The binder covered a strand and a neighboring helix on the surface of a CBM20 domain-containing protein from an unclassified Corynebacterium.

Target sequence: MSLGAQFPTLKEANSQDFVKIQLNLALNEPTKVYYTVQAEGVWEKREDSPQFDLGTWETFVCDIALPQLFAVCKYEQVALTRSRQLMHARFSLETESRFVGDIRQRLRSENA

Starting binder, an 86-residue minibinder: SDLKPAKLIVEITIYDEDGDEEDYIKFKIKFKYDEEEDEVDITVIVDQNGKVGSFTFKVDKKDANLGYVQKKARKLAIKKGVLKIN

Folding the sequences together gives this model.
Amino acid sequence: MSLGAQFPTLKEANSQDFVKIQLNLALNEPTKVYYTVQAEGVWEKREDSPQFDLGTWETFVCDIALPQLFAVCKYEQVALTRSRQLMHARFSLETESRFVGDIRQRLRSENA
Amino acid sequence: SDLKPAKLIVEITIYDEDGDEEDYIKFKIKFKYDEEEDEVDITVIVDQNGKVGSFTFKVDKKDANLGYVQKKARKLAIKKGVLKIN
């Protein structure tokens, strides 16, 4: 199973009037891909939106955007695995928490 | 708040369990949000082994949850002949 996310840097997020974040999940065993789910969210800034600082960027990515995209990927995974009898192919809640935690730690170290 | 949702794009690709890598269904659902509208625009694009079809519909914001929209999109895709079930 593969899980990945793509999102802008703090500087890029502050240079645009939108934020785009992607989350990708692929269910594969060594030689075969069974399904993929890609979720992409686009958020637009309001006219008077303040710029992100390190704390507000971390909060937006880790506590707002990624949980919403994970909910989408988890919903599709449940639907697909229920109809396909691939229950063992679901990722755990612990996997999501660890993945988001790793991103949070990376944001703190890279932007400090 | 400082940010408003504008789009959500969900793409699902399913490969046939017993088929070649060329046996697939790709199902793409795009949600387009507008703060001033009571409805969400839904675009569905289906690619079944290279045969592509698409359609649109609207749902009330209160019904724009992924489960409802996904089920409706699949049913409409079959009804419109965009997705063929064997």

The binder's first strand paired with target residues Y34 to E44 through backbone hydrogen bonds. Its side chains met V72, E76 and L80 on the target helix, while binder L3 rested against target K45, F52 and F60. All structures and binding effects described here were computed, and none was measured experimentally. Each round mutated the baseline, the best design up to that point.

Round 1 introduced K7H+I9R, and predicted binding was sharply reduced. Both first-strand positions lost their backbone hydrogen bonds and packing, to target V42 and E40 respectively. Disrupted strand pairing was the likely cost, though neither mutation could be blamed individually.

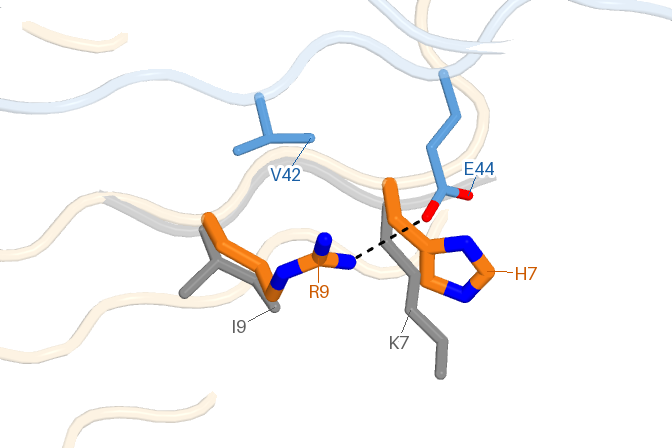
K7H+I9R near target V42 and E44, with old side chains gray, new ones orange and target residues blue. Only one of the repeated predictions is pictured each time, with dashes for its possible hydrogen bonds; the text counts only contacts that most of the models share.

D16W+E17W, in round 2, was strongly disfavored by the calculation. In the loop after the first strand, binder D16 had grazed target K32 and E17 had made a backbone hydrogen bond with it. Neither tryptophan found a steady contact and the binder shifted, suggesting that this turn accommodated two bulky rings poorly.

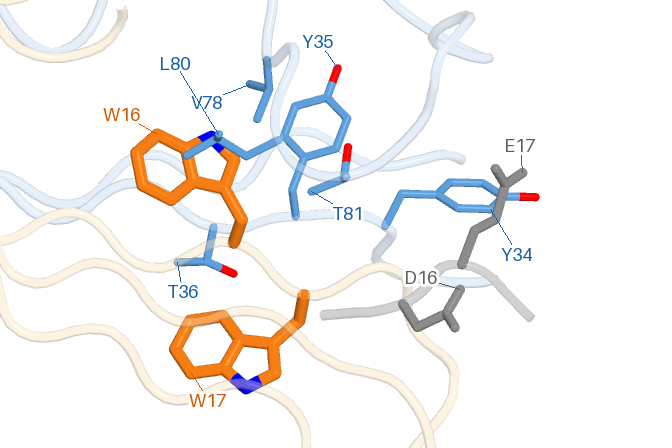
D16W+E17W, shown with target Y34, Y35, T36 and L80.

With A6K+K7I in round 3, predicted binding was reduced. Both positions stayed paired with target V42, and the new lysine traded packing on V42 for a salt bridge to target E44. Binder D2 lost its backbone bond to target R46 and L8 its contact with target V72, which may have outweighed the added charge pair.

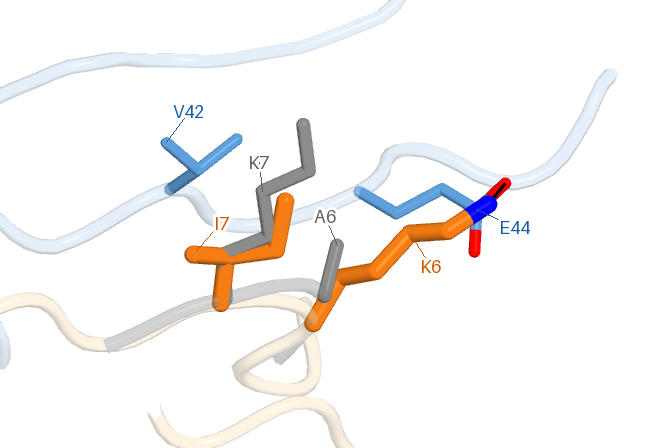
A6K+K7I beside target V42 and E44.

Round 4 tested R74H, which the calculation favored. The arginine, on the binder helix, had made no steady contact, whereas histidine hydrogen-bonded to target E76 and packed against E76, A79 and L80. Its compact polar ring probably suited a patch where an acid lies among nonpolar side chains. Binder D23 also gained a salt bridge to target R84, and R74H entered the baseline.

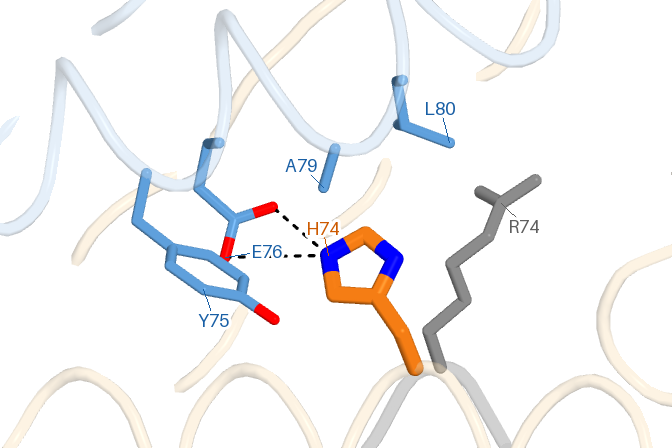
R74H with target Y75, E76, A79 and L80.

Y15F+L83V followed in round 5 and greatly reduced predicted binding. Phenylalanine preserved the tyrosine's packing on target V33 and backbone bond to Y34, while binder position 83 lost only a marginal contact with target L80. Binder D23 and I25 disengaged from target R84, but the local changes did little to explain so large a drop.

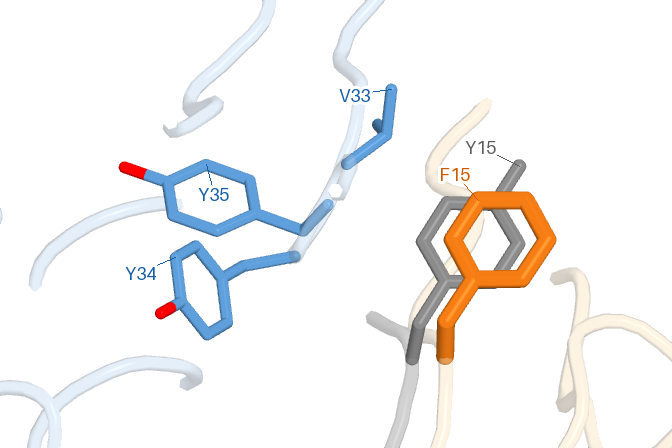
Y15F against target V33, Y34 and Y35.

The calculation disfavored Q70M in round 6. From the binder helix, glutamine had hydrogen-bonded to target E76 and the V72 backbone while packing on V72 and Y75. Methionine only packed against E76, suggesting that a similarly long side chain could not replace the amide.

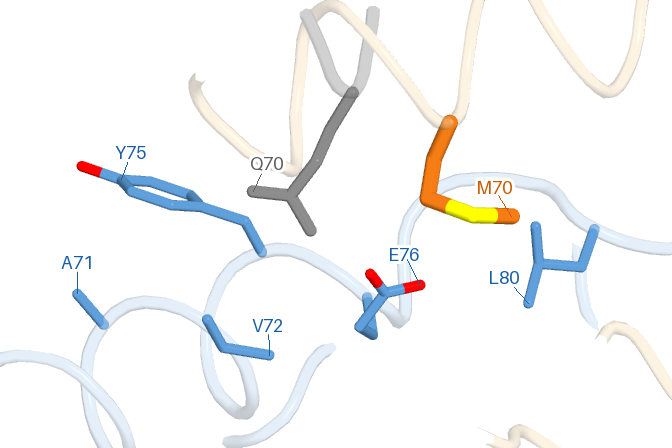
Q70M near target V72, Y75 and E76.

In round 7, L8Q+I14V lowered predicted binding. Binder L8 had packed on target V72, but glutamine merely brushed nearby residues. Valine at position 14 kept target Y35, L80 and R84 and lost L86. Both mutations removed nonpolar contact from the first strand, a plausible shared cause.

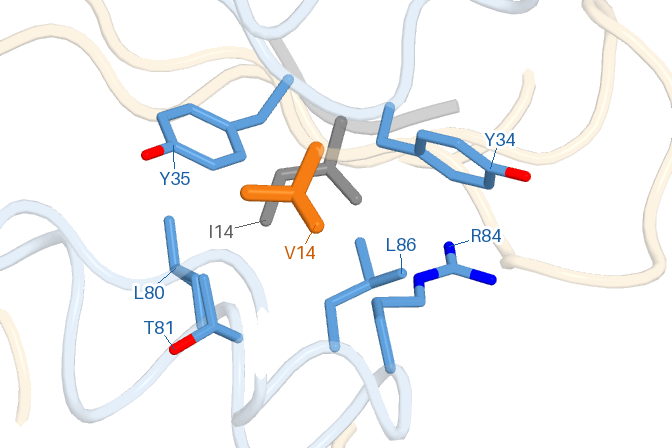
I14V among target Y35, L80, R84 and L86.

Predicted binding was also reduced by I29M in round 8. This second-strand position hardly reached the target with either side chain. The effect may have been indirect, through repacking of the binder, since its Q70 lost the hydrogen bond to target E76 and its F27 left target L80.

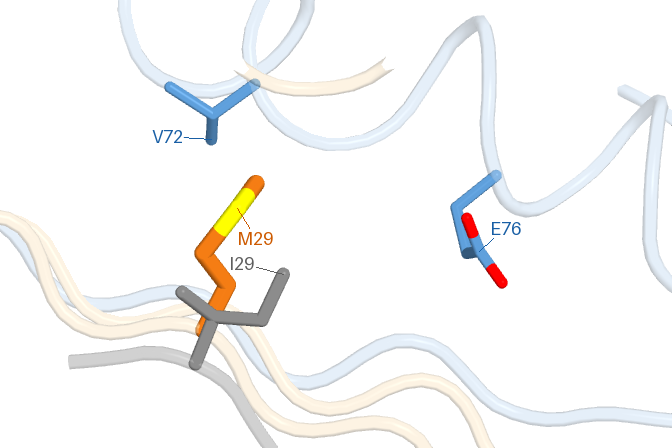
I29M near target V72 and E76.

Round 9 tried Q70Y, and the calculation disfavored it. Tyrosine packed on target V78 but reproduced neither of the glutamine's hydrogen bonds. As with methionine, nonpolar contact appeared a poor exchange for an amide placed to reach target V72 and E76.

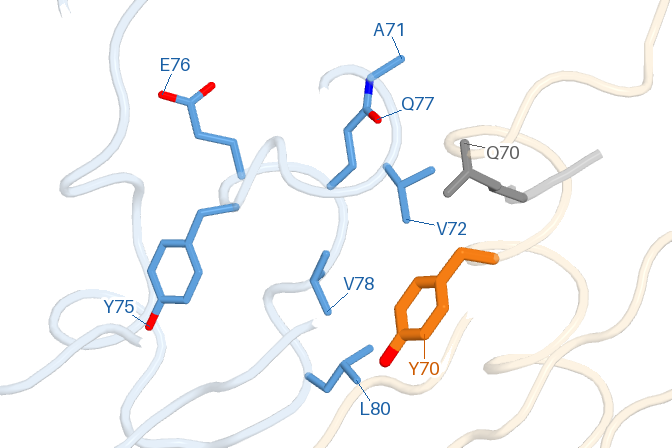
Q70Y with target V72, Y75, E76 and V78.

V10Y reduced predicted binding in round 10. Tyrosine retained the valine's packing on target V72 and E76, reached A39 and added a hydrogen bond to E76. However, binder Q70 stopped packing on V72 and D23 lost its salt bridge to target R84, so the larger ring may have displaced its neighbors.

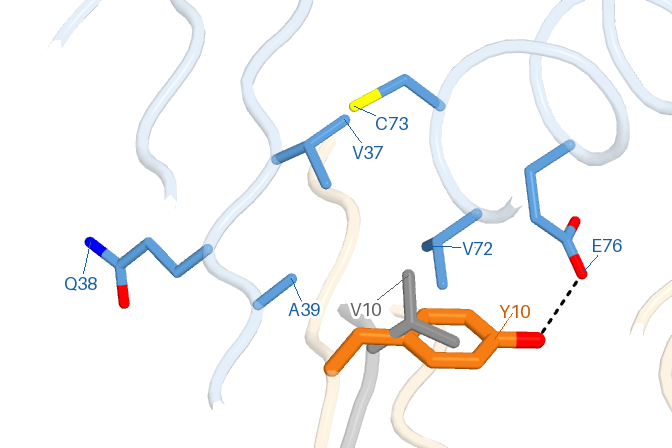
V10Y between target A39, V72 and E76.

Round 11 combined V10I+T13V, with a large reduction in predicted binding. Isoleucine kept target V72 but lost E76, while position 13 retained its backbone bond to target T36. Binder F27 also left target L80, although these modest changes did not account for the size of the effect.

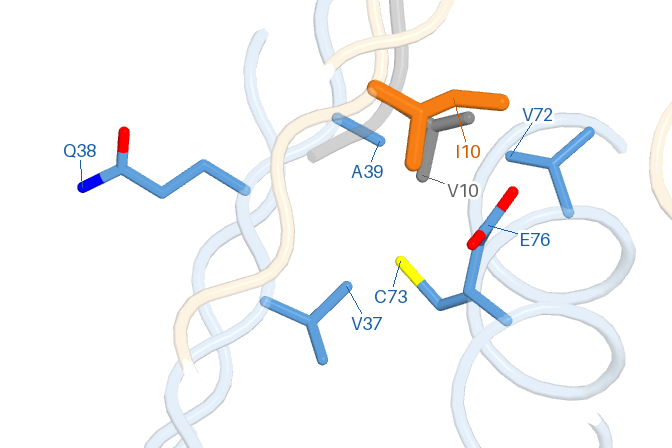
V10I near target V37, V72 and E76.

The calculation strongly disfavored I9L+Q70G in round 12. Leucine maintained the backbone bond to target E40, but glycine lost all the glutamine's contacts with target V72, Y75 and E76. Glycine also tends to destabilize helices, making it the likelier cause, though this round did not isolate it.

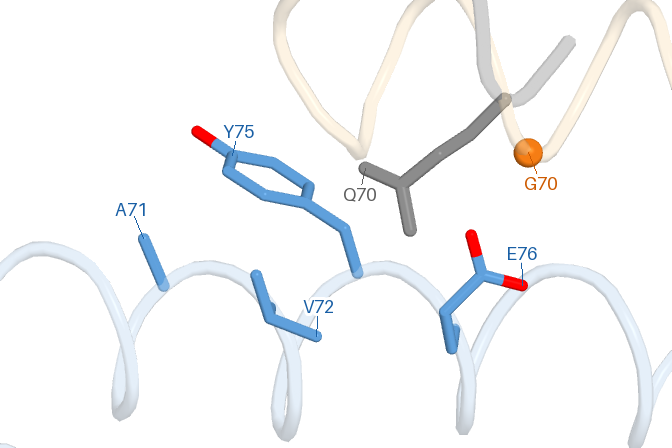
Q70G opposite target A71, V72, Y75 and E76.

In round 13, predicted binding was reduced by L3K. Leucine had packed among target W43, K45, F52 and F60, whereas lysine made no steady contact. The binder shifted, with its A6 replacing K4 as the backbone partner of target E44. This largely aromatic pocket probably needed a nonpolar occupant to hold the strand in register.

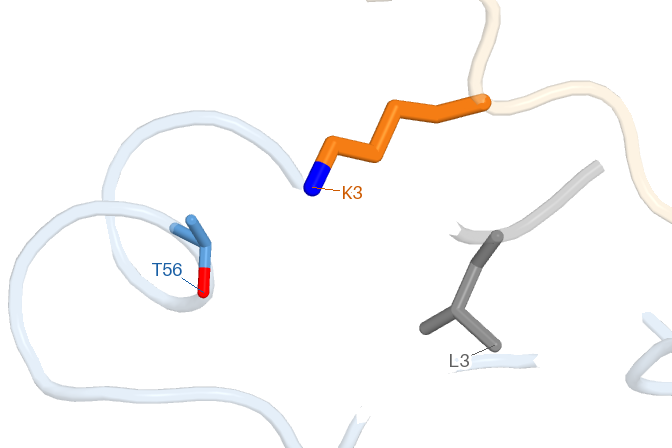
L3K with target T56.

Round 14 introduced K4R+E11A, and predicted binding was improved. Arginine kept the backbone bond and packing with target E44 and added a salt bridge to it, despite lying near the like-charged target R46. Alanine preserved the backbone bond to target Q38 and removed an acid from a strand paired with target E40, possibly easing repulsion. Their contributions were not separated, and both joined R74H in the baseline.

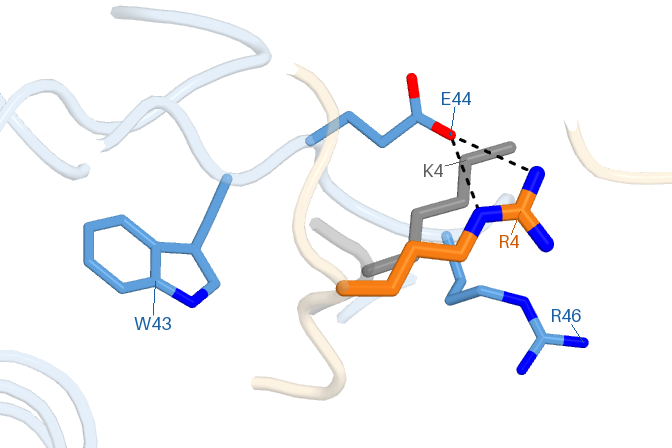
K4R beside target W43, E44 and R46.

R4K+A6H left predicted binding essentially unchanged in round 15 and was not adopted. Restoring lysine removed the salt bridge and packing with target E44, while histidine packed on target F18 and V42 in place of the alanine's contact with E44. Either the histidine compensated, or the salt bridge had contributed little.

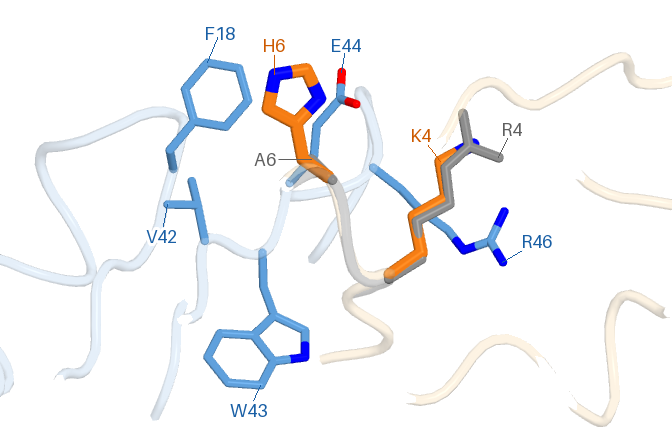
R4K+A6H with target F18, V42, E44 and R46.

The calculation was indifferent to I12Q+D23S in round 16, so the baseline stood. Glutamine kept contact with target L80, gave up V37 and hydrogen-bonded to E76, where isoleucine had only packed. Serine lost the aspartate's salt bridge to target R84. That bridge thus seemed dispensable, at least alongside the new hydrogen bond.

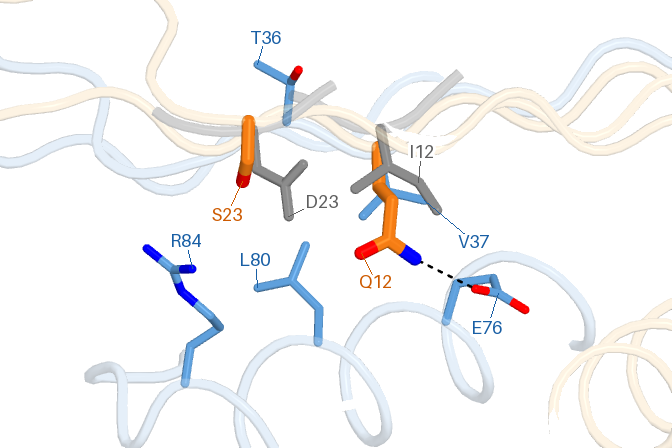
I12Q+D23S with target V37, E76, L80 and R84.

Tested alone in round 17, I9L made no appreciable difference to predicted binding and was not retained. Leucine kept the backbone bond to target E40 and added packing against it. This pointed to Q70G as the main liability in round 12, although the baseline had since changed.

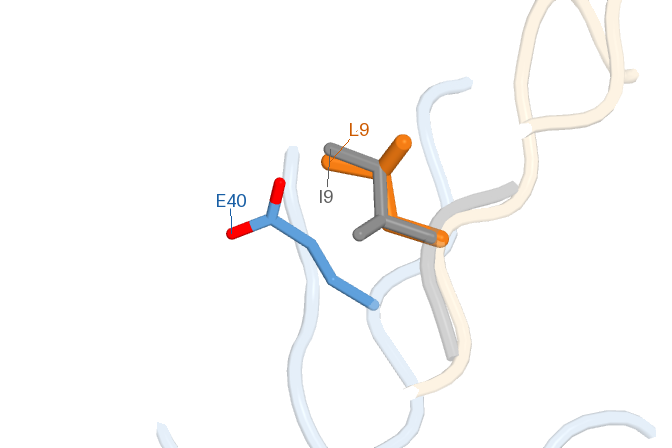
I9L beside target E40.

In round 18, predicted binding was about the same with T13V, which was likewise not retained. Valine, like threonine a branched residue suited to strands, preserved the backbone bond to target T36. The hydroxyl appeared unnecessary, implicating V10I or the combination in round 11, again allowing for the different baseline.

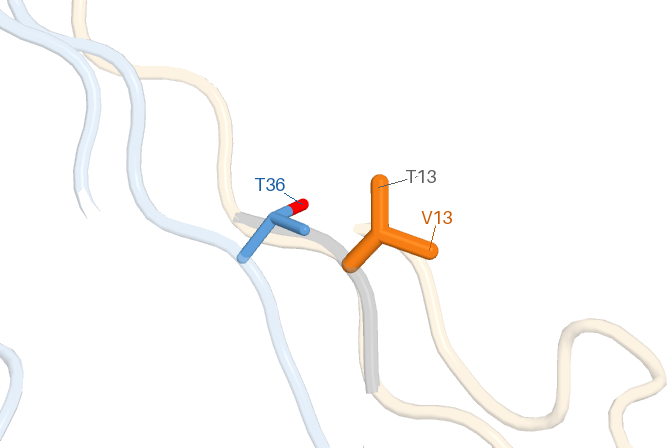
T13V beside target T36.

The best design was therefore that of round 14, carrying K4R+E11A+R74H. Its interface was modelled with confidence, and its predicted binding was greatly improved over the starting binder.

Final binder: SDLRPAKLIVAITIYDEDGDEEDYIKFKIKFKYDEEEDEVDITVIVDQNGKVGSFTFKVDKKDANLGYVQKKAHKLAIKKGVLKIN

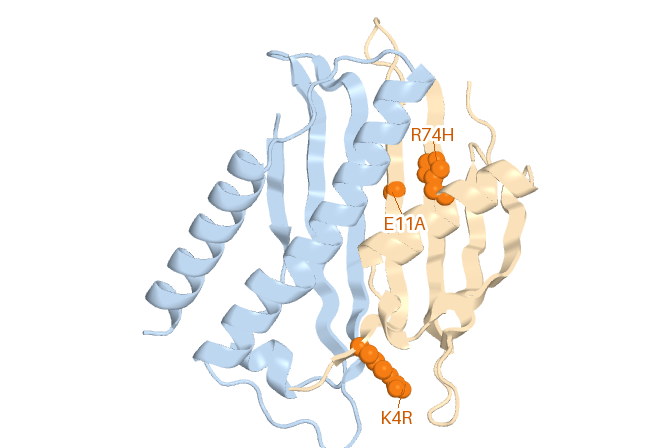
The final complex, with the target pale blue, the binder pale orange and the side chains changed from the start as orange spheres.

Overall, the predictions favored a binder strand paired continuously along target Y34 to E44, anchored by leucine at binder position 3 among target W43, F52 and F60. Toward the target helix, they favored nonpolar L8, V10 and I14 on the binder, covering target V72 and L80. Target E76 was best served by polar partners from the binder helix, glutamine at 70 and histidine at 74. Arginine at binder position 4 with alanine at 11 was favored as a pair, while positions 9 and 13 tolerated conservative changes and position 12 accepted glutamine alongside D23S. The changes to avoid were a charge in the aromatic pocket, a side chain larger than valine at binder position 10, loss of the amide at 70, bulky rings in the loop at 16 and 17, and mutations that broke the strand pairing. An added salt bridge or hydrogen bond did not ensure better predicted binding when neighboring contacts were lost.